# Tuning a minibinder against a Xanthomonadaceae phage-related protein

The target is a phage-related protein from Xanthomonadaceae.

Target sequence: MRLRLLTSGQWQVAALIDDRDRCEVLEALNALAANKQTEATAAGFRVWWEQIPAEGPRQLSDAVYHRVDAKNEIYEFCKRAHRVLCFEAGGRLIVCSHVMPKGTQKTPKKEVERAVKLKKEYERALVNGGVEIVEDDE

Starting binder: GRAKLKFDEDIDKYRIVAYVKGEKNGEWIEEQKQGEDVEVDVDGNNAIVTFDSSSLPPGDYYVVVELYDVDDPDDAIDAAFVKVRVR

In silico complex, binder last:
């Protein structure tokens, strides 16, 4: 399993690189950044990730970062009309599943299940020594 | 003490919540809150937060401002925070 490093700081934030060498989260963030109405949202997620204190993202306000599934410890960053679903992977690492539009007050169960599936795949890959974090080369 | 937090739009239409967080024994805890030691003034896109730095031990703190829809108390729409140093 390969992960793209999105932001480095006291904590690292990364996202899945798929079998086609694409990072869905990075592409979604770039799309938000390319649109005048959403460019501030894209920049704002990056700013929040850079400011995560050493104790972790749970020390940010609940308005910024909160749990959406207690059983599997799935969290989301929420800004304006967008959410980034994620999990805390250990070792001061956050792994993002996907970016989604905020359509309702609660994140749909289907979107949470997608993040849970990725977390389980990550955990299996970790046990087998098959996780690589790819840093931005540019 | 005073901090200025900038947003990407005029914020006077939102319910605004502000507080000051400090680190204690490896945890970030709320040290001061609005209605007690913290006051917030709105100037367009900016939240101007006044807090009582004289009552805080020397160290680093976060001033936090959260925006809520006035009709939806559970749906935070944005937040900003800035690190400030108390000498």
């Amino acid at each position: 399993m390969r992960l793209r490093l999105l932001t480095s700081g006291q904590w690292q934030v990364a996202a899945l690189i798929d079998d086609r060498d694409r990072c869905e989260v990075l592409e979604a963030l770039n799309a938000l950044a390319a649109n005048k109405q959403t460019e501030a949202t894209a920049a704002g997620f990056r700013v929040w990730w850079e400011q995560i204190p050493a104790e972790g993202p749970r020390q940010l306000s609940d308005a910024v970062y909160h749990r959406v599934d207690a059983k599997n410890e799935i969290y989301e960053f929420c800004k304006r009309a967008h959410r980034v679903l994620c999990f805390e992977a250990g070792g001061r690492l956050i792994v993002c599943s996907h970016v989604m539009p905020k359509g309702t007050q609660k994140t749909p169960k289907k979107e949470v299940e997608r993040a849970v599936k990725l977390k389980k795949e990550y955990e299996r890959a970790l046990v087998n020594g098959g996780v690589e974090i790819v840093e931005d080369d540019e | 003490g005073r901090a200025k937090l900038k947003f990407d739009e005029d914020i006077d239409k939102y319910r605004i919540v502000a507080y000051v967080k400090g680190e204690k024994n490896g945890e970030w805890i709320e040290e001061q809150k609005q209605g007690e030691d913290v006051e917030v003034d709105v100037d367009g896109n900016n939240a101007i937060v006044t807090f009582d730095s004289s009552s805080l031990p020397p160290g680093d703190y976060y001033v936090v401002v959260e925006l809520y829809d006035v009709d939806d108390p559970d749906d935070a729409i944005d937040a900003a925070f800035v690190k400030v140093r108390v000498r």

All structures and binding outcomes here are computed predictions, not assay results.

## Step 1: Trp28 and Ile77

The binder's tryptophan 28 goes to asparagine and its isoleucine 77 to glutamine. Trp28 lies against target Pro53, Glu55 and Gln59, while Ile77 forms a backbone-to-backbone hydrogen bond with target Arg80. Should both mutations be made, predicted recognition will continue about unaltered. Asn28 has no lasting contact, and Gln77 keeps the backbone bond. The starting design remains the running best.

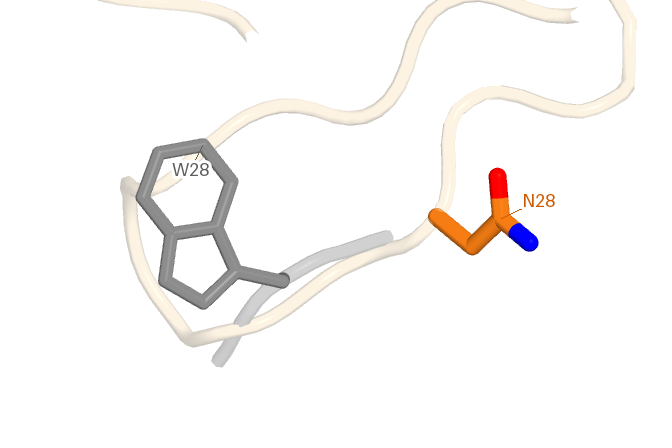
Tryptophan 28 to asparagine, with the old binder overlaid on the new pose and no target residue near enough to draw; close-ups show old side chains gray, new ones orange and target residues blue. The close-ups each come from a single predicted structure, whose polar contacts are dashed; the text goes by what most predictions agree on, which may be fewer bonds.

## Step 2: Lys21 and Ala76

Lysine 21, hydrogen-bonded to the backbone of target Gln59, goes to aspartate, as does alanine 76, a loop residue against target Ala63. The predicted verdict is strongly unfavorable, and no reliable pose emerges. Aspartate cannot replace lysine as a hydrogen-bond donor and may suit the nonpolar Ala63 poorly; either could be responsible.

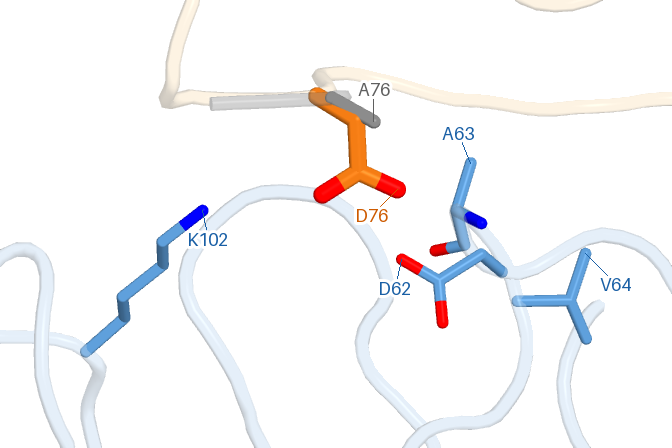
Alanine 76 to aspartate, overlaid on the earlier pose, with target Asp62, Ala63, Val64 and Lys102.

## Step 3: Ala79

Alanine 79, whose backbone hydrogen-bonds to target Trp48, goes to leucine. The computed reading is a probable large loss in affinity. The binder finds no convincing placement, suggesting that this close approach leaves little room for a side chain.

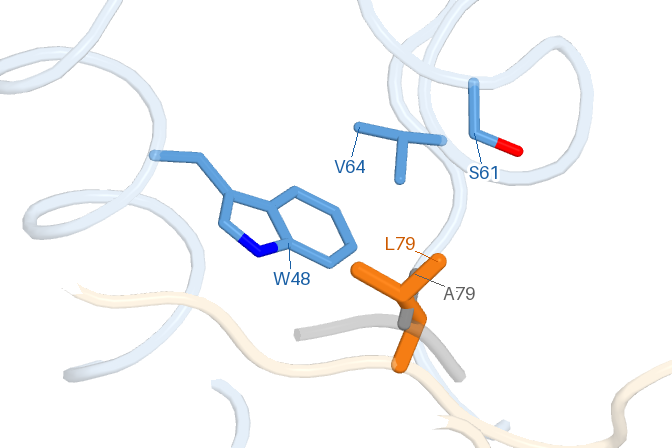
Alanine 79 to leucine, with target Trp48, Ser61 and Val64.

## Step 4: Asp8 and Ala76

Aspartate 8 goes to tyrosine and alanine 76 to glutamine. Asp8 touches target Ala40 and forms a salt bridge with target Arg80; Ala76 meets target Ala63. In this binder, the pair sharply reduces predicted binding and leaves the pose uncertain. Both loop residues grow, so either may crowd the interface.

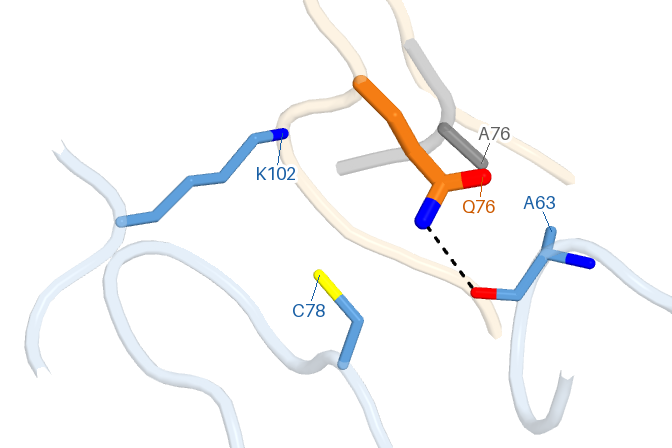
Alanine 76 to glutamine, with target Ala63, Cys78 and Lys102.

## Step 5: Glu9 and Ile77

Glutamate 9, packed and ion-paired against target Arg80, goes to aspartate, and isoleucine 77, backbone-bonded to that arginine, goes to glutamine. Carrying both, the binder is predicted to bind better and becomes the running best.

Both polar links survive. Binder Asp8 gains a salt bridge to target Lys79, and binder Lys21 and Tyr62 gain hydrogen bonds to target Gln59 and Glu55, respectively. The shorter acid may seat the binder better, but neither mutation is tested alone.

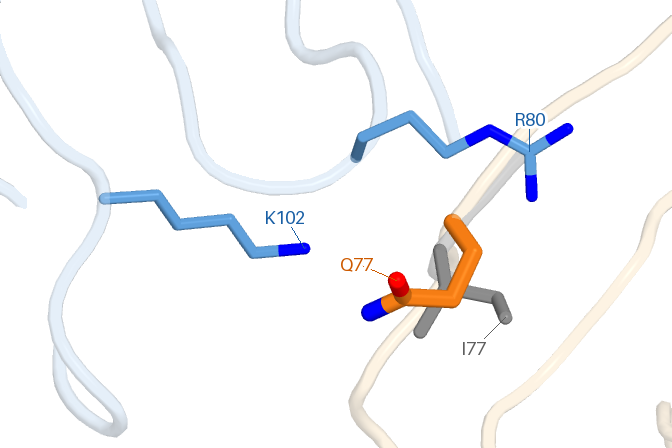
Isoleucine 77 to glutamine, with target Arg80 and Lys102.

## Step 6: Gln77

Glutamine 77, backbone-bonded to target Arg80, goes to aspartate. In that event, predicted affinity decreases. The bond persists, so the contacts do not explain the loss, though aspartate's poor fit to β-strands might.

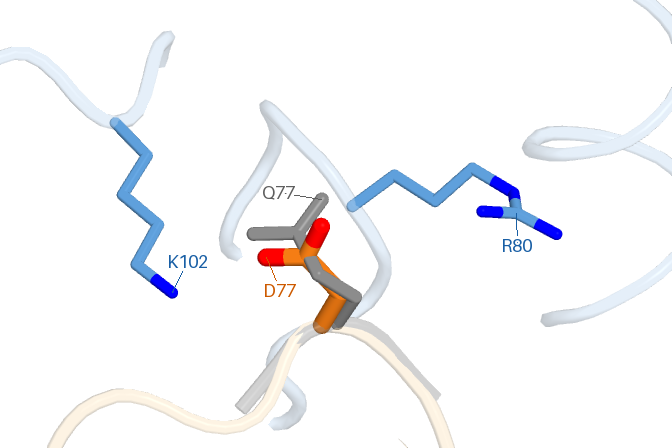
Glutamine 77 to aspartate, with target Arg80 and Lys102.

## Step 7: Asp8 and Ala79

Aspartate 8, paired with target Lys79 and Arg80, goes to tryptophan. Alanine 79, touching target Trp48 and Val64, goes to valine. With these mutations, modelled recognition will deteriorate markedly. Trp8 trades its salt bridges for packing on target Ala40 and Ala43, while Val79 keeps alanine's contacts. Added bulk at either site could be the cause.

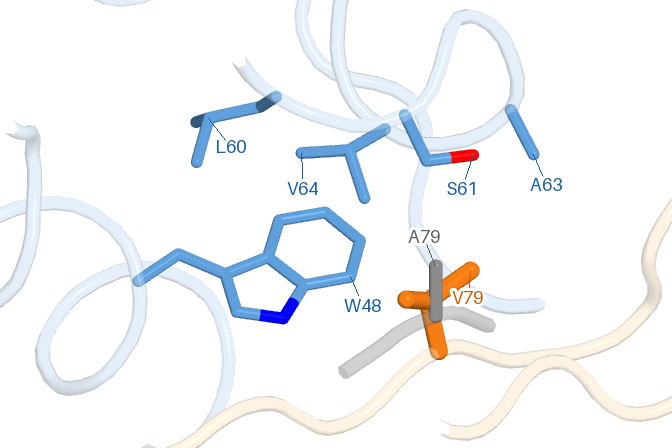
Alanine 79 to valine, with target Trp48, Leu60, Ser61, Ala63 and Val64.

## Step 8: Glu66 and Gln77

Glutamate 66 goes to leucine and glutamine 77 to tyrosine. Glu66 hydrogen-bonds to target Ser61 and touches target Ala63; Gln77 bonds to the backbone of target Arg80. For this pair, the computed verdict is very unfavorable, with no dependable pose. Leucine cannot accept serine's hydrogen bond, although tyrosine's bulk may also matter.

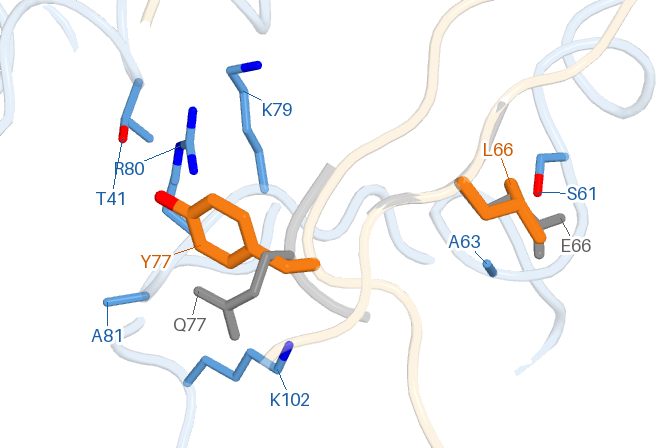
Glutamate 66 to leucine and glutamine 77 to tyrosine, overlaid on the earlier pose, with target Thr41, Ser61, Ala63, Lys79, Arg80, Ala81 and Lys102.

## Step 9: Ala79

Alanine 79, set against target Trp48 and Val64, goes to arginine. The prediction reads as a steep loss in affinity, and the binder's placement is unresolved. Since leucine and arginine fare alike despite their different chemistry, size is the likely problem.

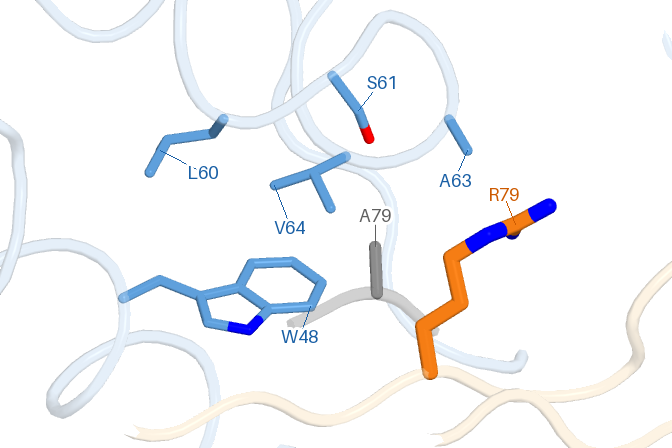
Alanine 79 to arginine, with target Trp48, Leu60, Ser61, Ala63 and Val64.

## Step 10: Tyr19 and Gln77

Tyrosine 19, which grazes target Ser61, goes to glutamine, and glutamine 77, backbone-bonded to target Arg80, goes to serine. Together they reduce predicted binding. The pose shifts, Gln19 makes no lasting contact and Ser77 only brushes Arg80. Loss of the backbone pairing plausibly contributes, whichever mutation causes it.

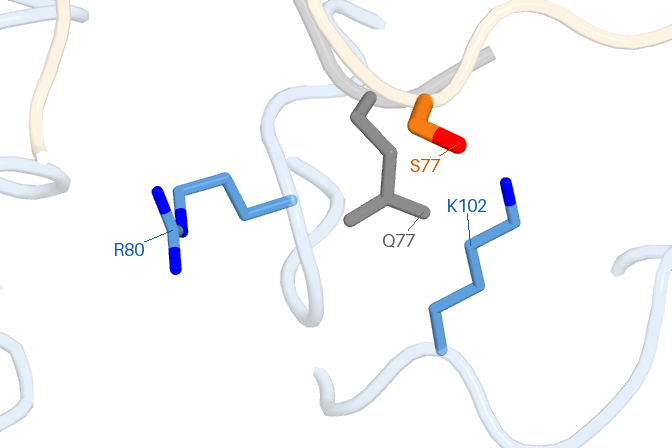
Glutamine 77 to serine, with target Arg80 and Lys102.

## Step 11: Tyr14

Tyrosine 14, a loop residue hydrogen-bonded to target Arg80, goes to isoleucine. Carrying it, the binder is expected to bind worse than the running best. Ile14 loses touch with the target, probably because it lacks tyrosine's reach and hydroxyl.

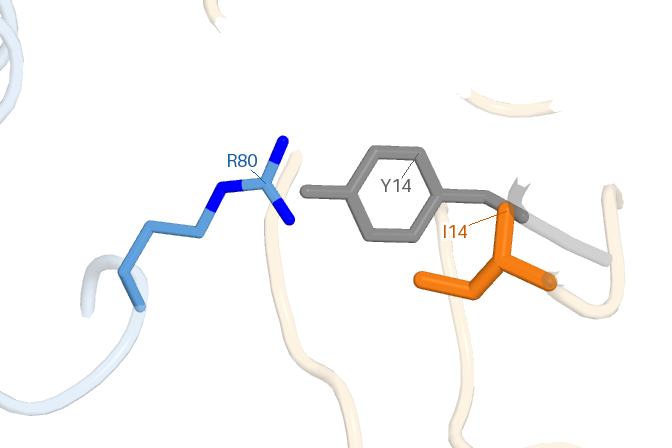
Tyrosine 14 to isoleucine, with target Arg80.

## Step 12: Trp28

Tryptophan 28, resting on target Glu55 and Gln59, goes to tyrosine. With this mutation, computed affinity will probably fall. Tyr28 reaches only Gln59, so the smaller ring appears to cover this patch less well.

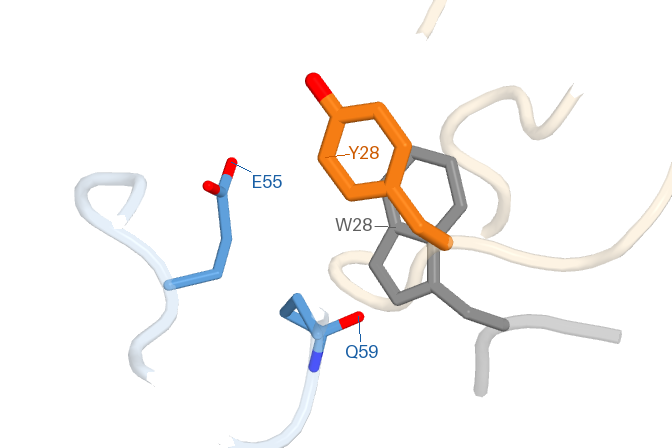
Tryptophan 28 to tyrosine, with target Glu55 and Gln59.

## Step 13: Phe81

Phenylalanine 81, nestled among target Gln51, Pro53 and Leu60, goes to tyrosine. Should this be done, predicted recognition will deteriorate. Tyr81 hydrogen-bonds to the backbone of target Trp48 and still packs well, but binder Asp8, Lys21 and Tyr62 each lose a polar contact. Fitting the hydroxyl into this largely nonpolar pocket may cost more than its bond returns.

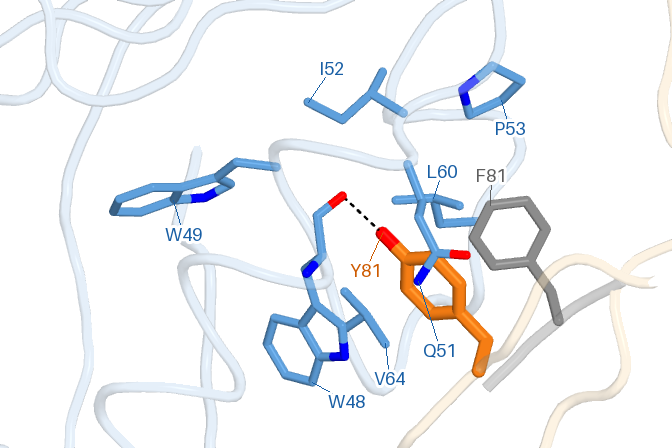
Phenylalanine 81 to tyrosine, with target Trp48, Trp49, Gln51, Ile52, Pro53, Leu60 and Val64.

## Step 14: Lys21 and Glu66

Lysine 21 goes to tyrosine and glutamate 66 to phenylalanine. They hydrogen-bond to target Gln59 and Ser61, respectively. The modelled verdict on the pair is heavily unfavorable, and no trustworthy pose results. Rigid rings probably substitute poorly for flexible polar chains, though their effects cannot be separated.

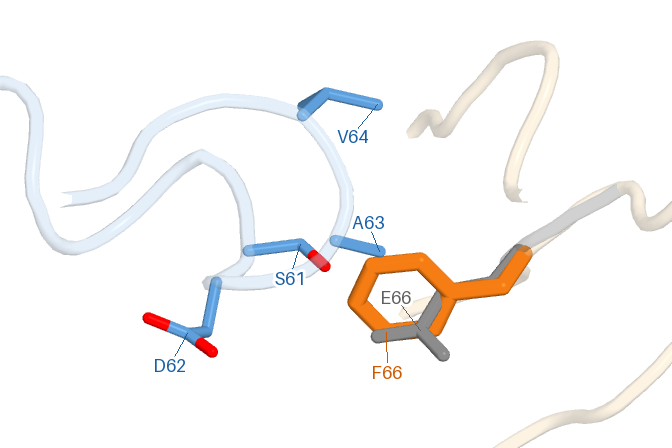
Glutamate 66 to phenylalanine, overlaid on the earlier pose, with target Ser61, Asp62, Ala63 and Val64.

## Step 15: Tyr62 and Asp75

Tyrosine 62 goes to serine and aspartate 75 to glutamine. Tyr62 contacts target Pro53, Glu55 and Gln59, while Asp75 forms a salt bridge with target Lys102. The computed reading is probably a major loss in affinity, with the pose left in doubt. Neutral glutamine cannot form the salt bridge, and serine may give up packing or fold stability.

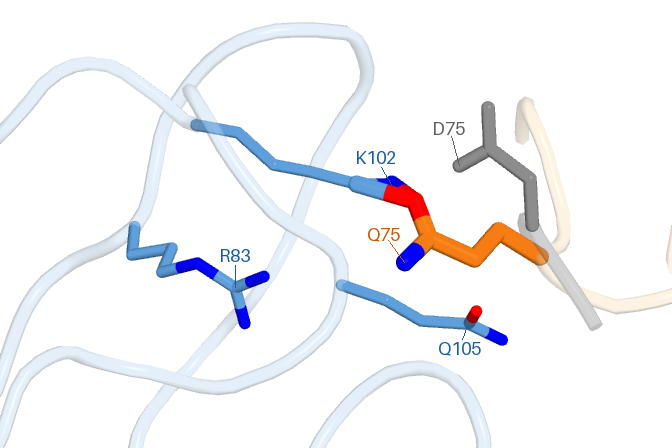
Aspartate 75 to glutamine, with target Arg83, Lys102 and Gln105.

## Step 16: Asp8 and Tyr62

Aspartate 8, paired with target Lys79 and Arg80, goes to serine. Tyrosine 62, against target Pro53, Glu55 and Gln59, goes to threonine. In this binder, the pair boosts predicted binding and gives the new running best.

Ser8 only skims the target and Thr62 has no stable contact, so their own contacts do not explain the gain. Elsewhere, binder Trp28 regains a hydrogen bond to target Glu55, and the backbone of binder Asp74 bonds to target Gln105. Tyr62's contacts appear dispensable, which casts suspicion on the Asp75 mutation in step 15.

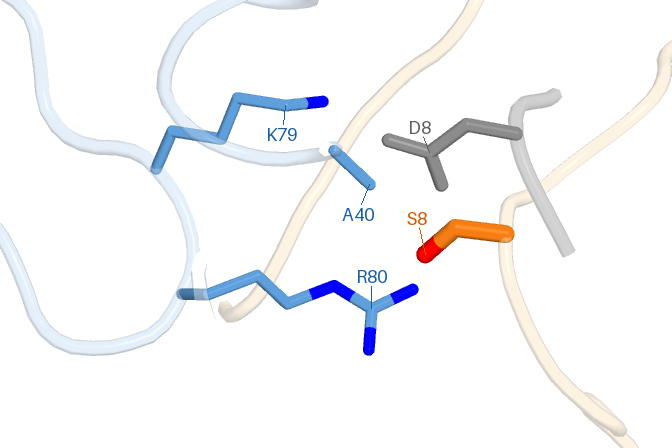
Aspartate 8 to serine, with target Ala40, Lys79 and Arg80.

## Step 17: Glu23

Glutamate 23, close to the like-charged target Glu55, goes to leucine. So changed, the binder is predicted to bind better and takes over as the running best. Leu23 packs against Glu55, probably replacing repulsion with a useful nonpolar contact.

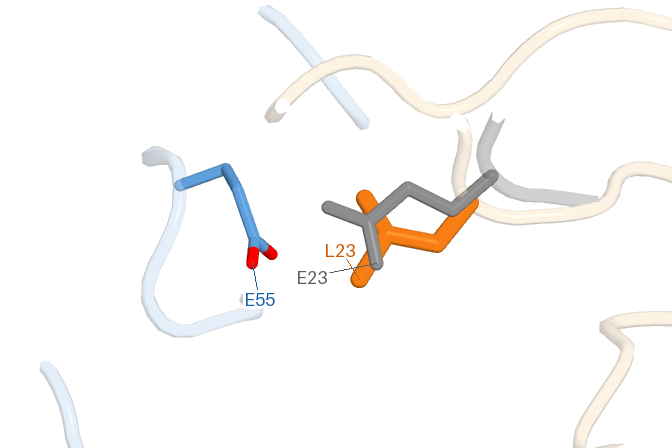
Glutamate 23 to leucine, with target Glu55.

## Step 18: Trp28

Tryptophan 28, which covers target Pro53 and Gln59 and hydrogen-bonds to target Glu55 and Gln59, goes to lysine. In that event, expected affinity drops. Lys28 finds no lasting partner, even in Glu55. The broad ring seems more useful than a complementary charge, although its removal is tolerated in step 1, where Gln77 may compensate.

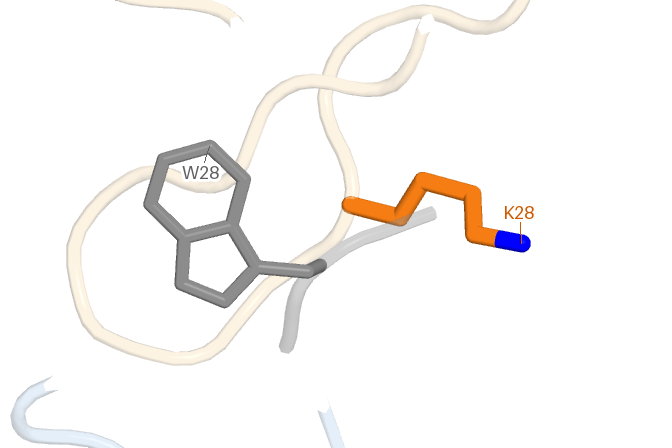
Tryptophan 28 to lysine, with the old binder overlaid on the new pose and no target residue near enough to draw.

## Step 19: Phe81

Phenylalanine 81, surrounded by target Trp48, Gln51, Leu60, Ser61 and Val64, goes to tryptophan. Should it be introduced, predicted recognition will deteriorate greatly. Trp81 retains only Trp48 and Leu60, and binder Trp28 loses several contacts. As with tyrosine, the larger side chain seems to overfill the pocket.

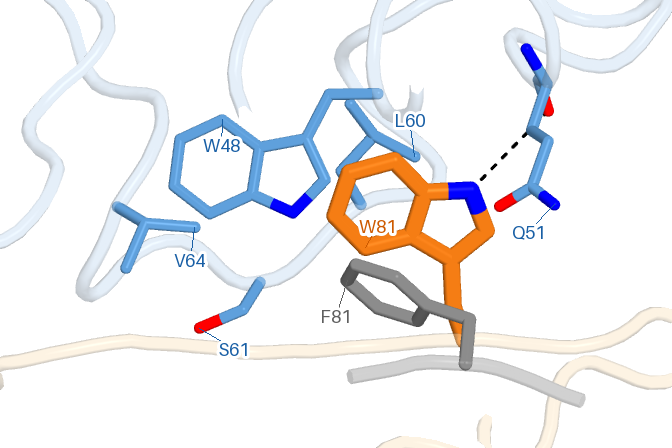
Phenylalanine 81 to tryptophan, with target Trp48, Gln51, Leu60, Ser61 and Val64.

## What the target favors

The best design comes from step 17 and carries Ser8, Asp9, Leu23, Thr62 and Gln77. It is predicted to bind far better than the starting binder, with a confidently modelled interface.

Final binder: GRAKLKFSDDIDKYRIVAYVKGLKNGEWIEEQKQGEDVEVDVDGNNAIVTFDSSSLPPGDYTVVVELYDVDDPDDAQDAAFVKVRVR

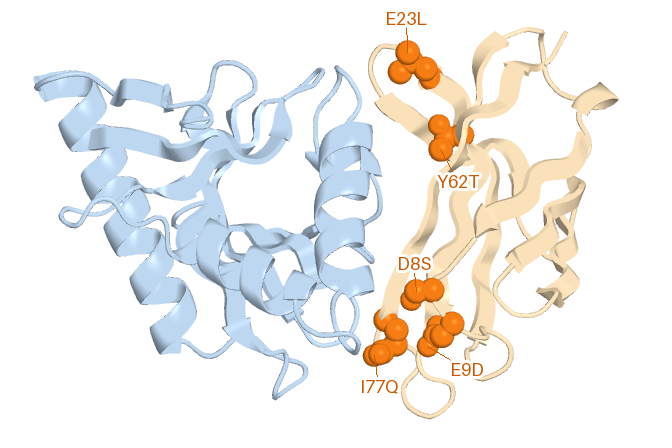
The final complex, with the target pale blue, the binder pale orange and side chains that differ from the start as orange spheres.

The predictions favor a binder strand that fits closely from position 77 to 81. Gln77 pairs its backbone with target Arg80, Ala79 stays small beside target Trp48, and Phe81 fills the pocket lined by target Trp48, Leu60 and Val64.

Around this strand, the target's basic residues meet acidic and polar partners: binder Asp9, Tyr14 and Asp78 at Arg80, Asp78 also at Lys79, and Asp75 at Lys102. Near target Glu55, the predictions favor neutral packing from binder Leu23 and Trp28. Binder Lys21 and Glu66 supply hydrogen bonds along target Gln59 to Ser61, though they are only mutated in pairs.

The predictions disfavor enlarging binder positions 79 or 81, placing an acid at 23 or 77, and giving up Tyr14's hydrogen bond. With less certainty, they also favor keeping positions 8 and 76 small.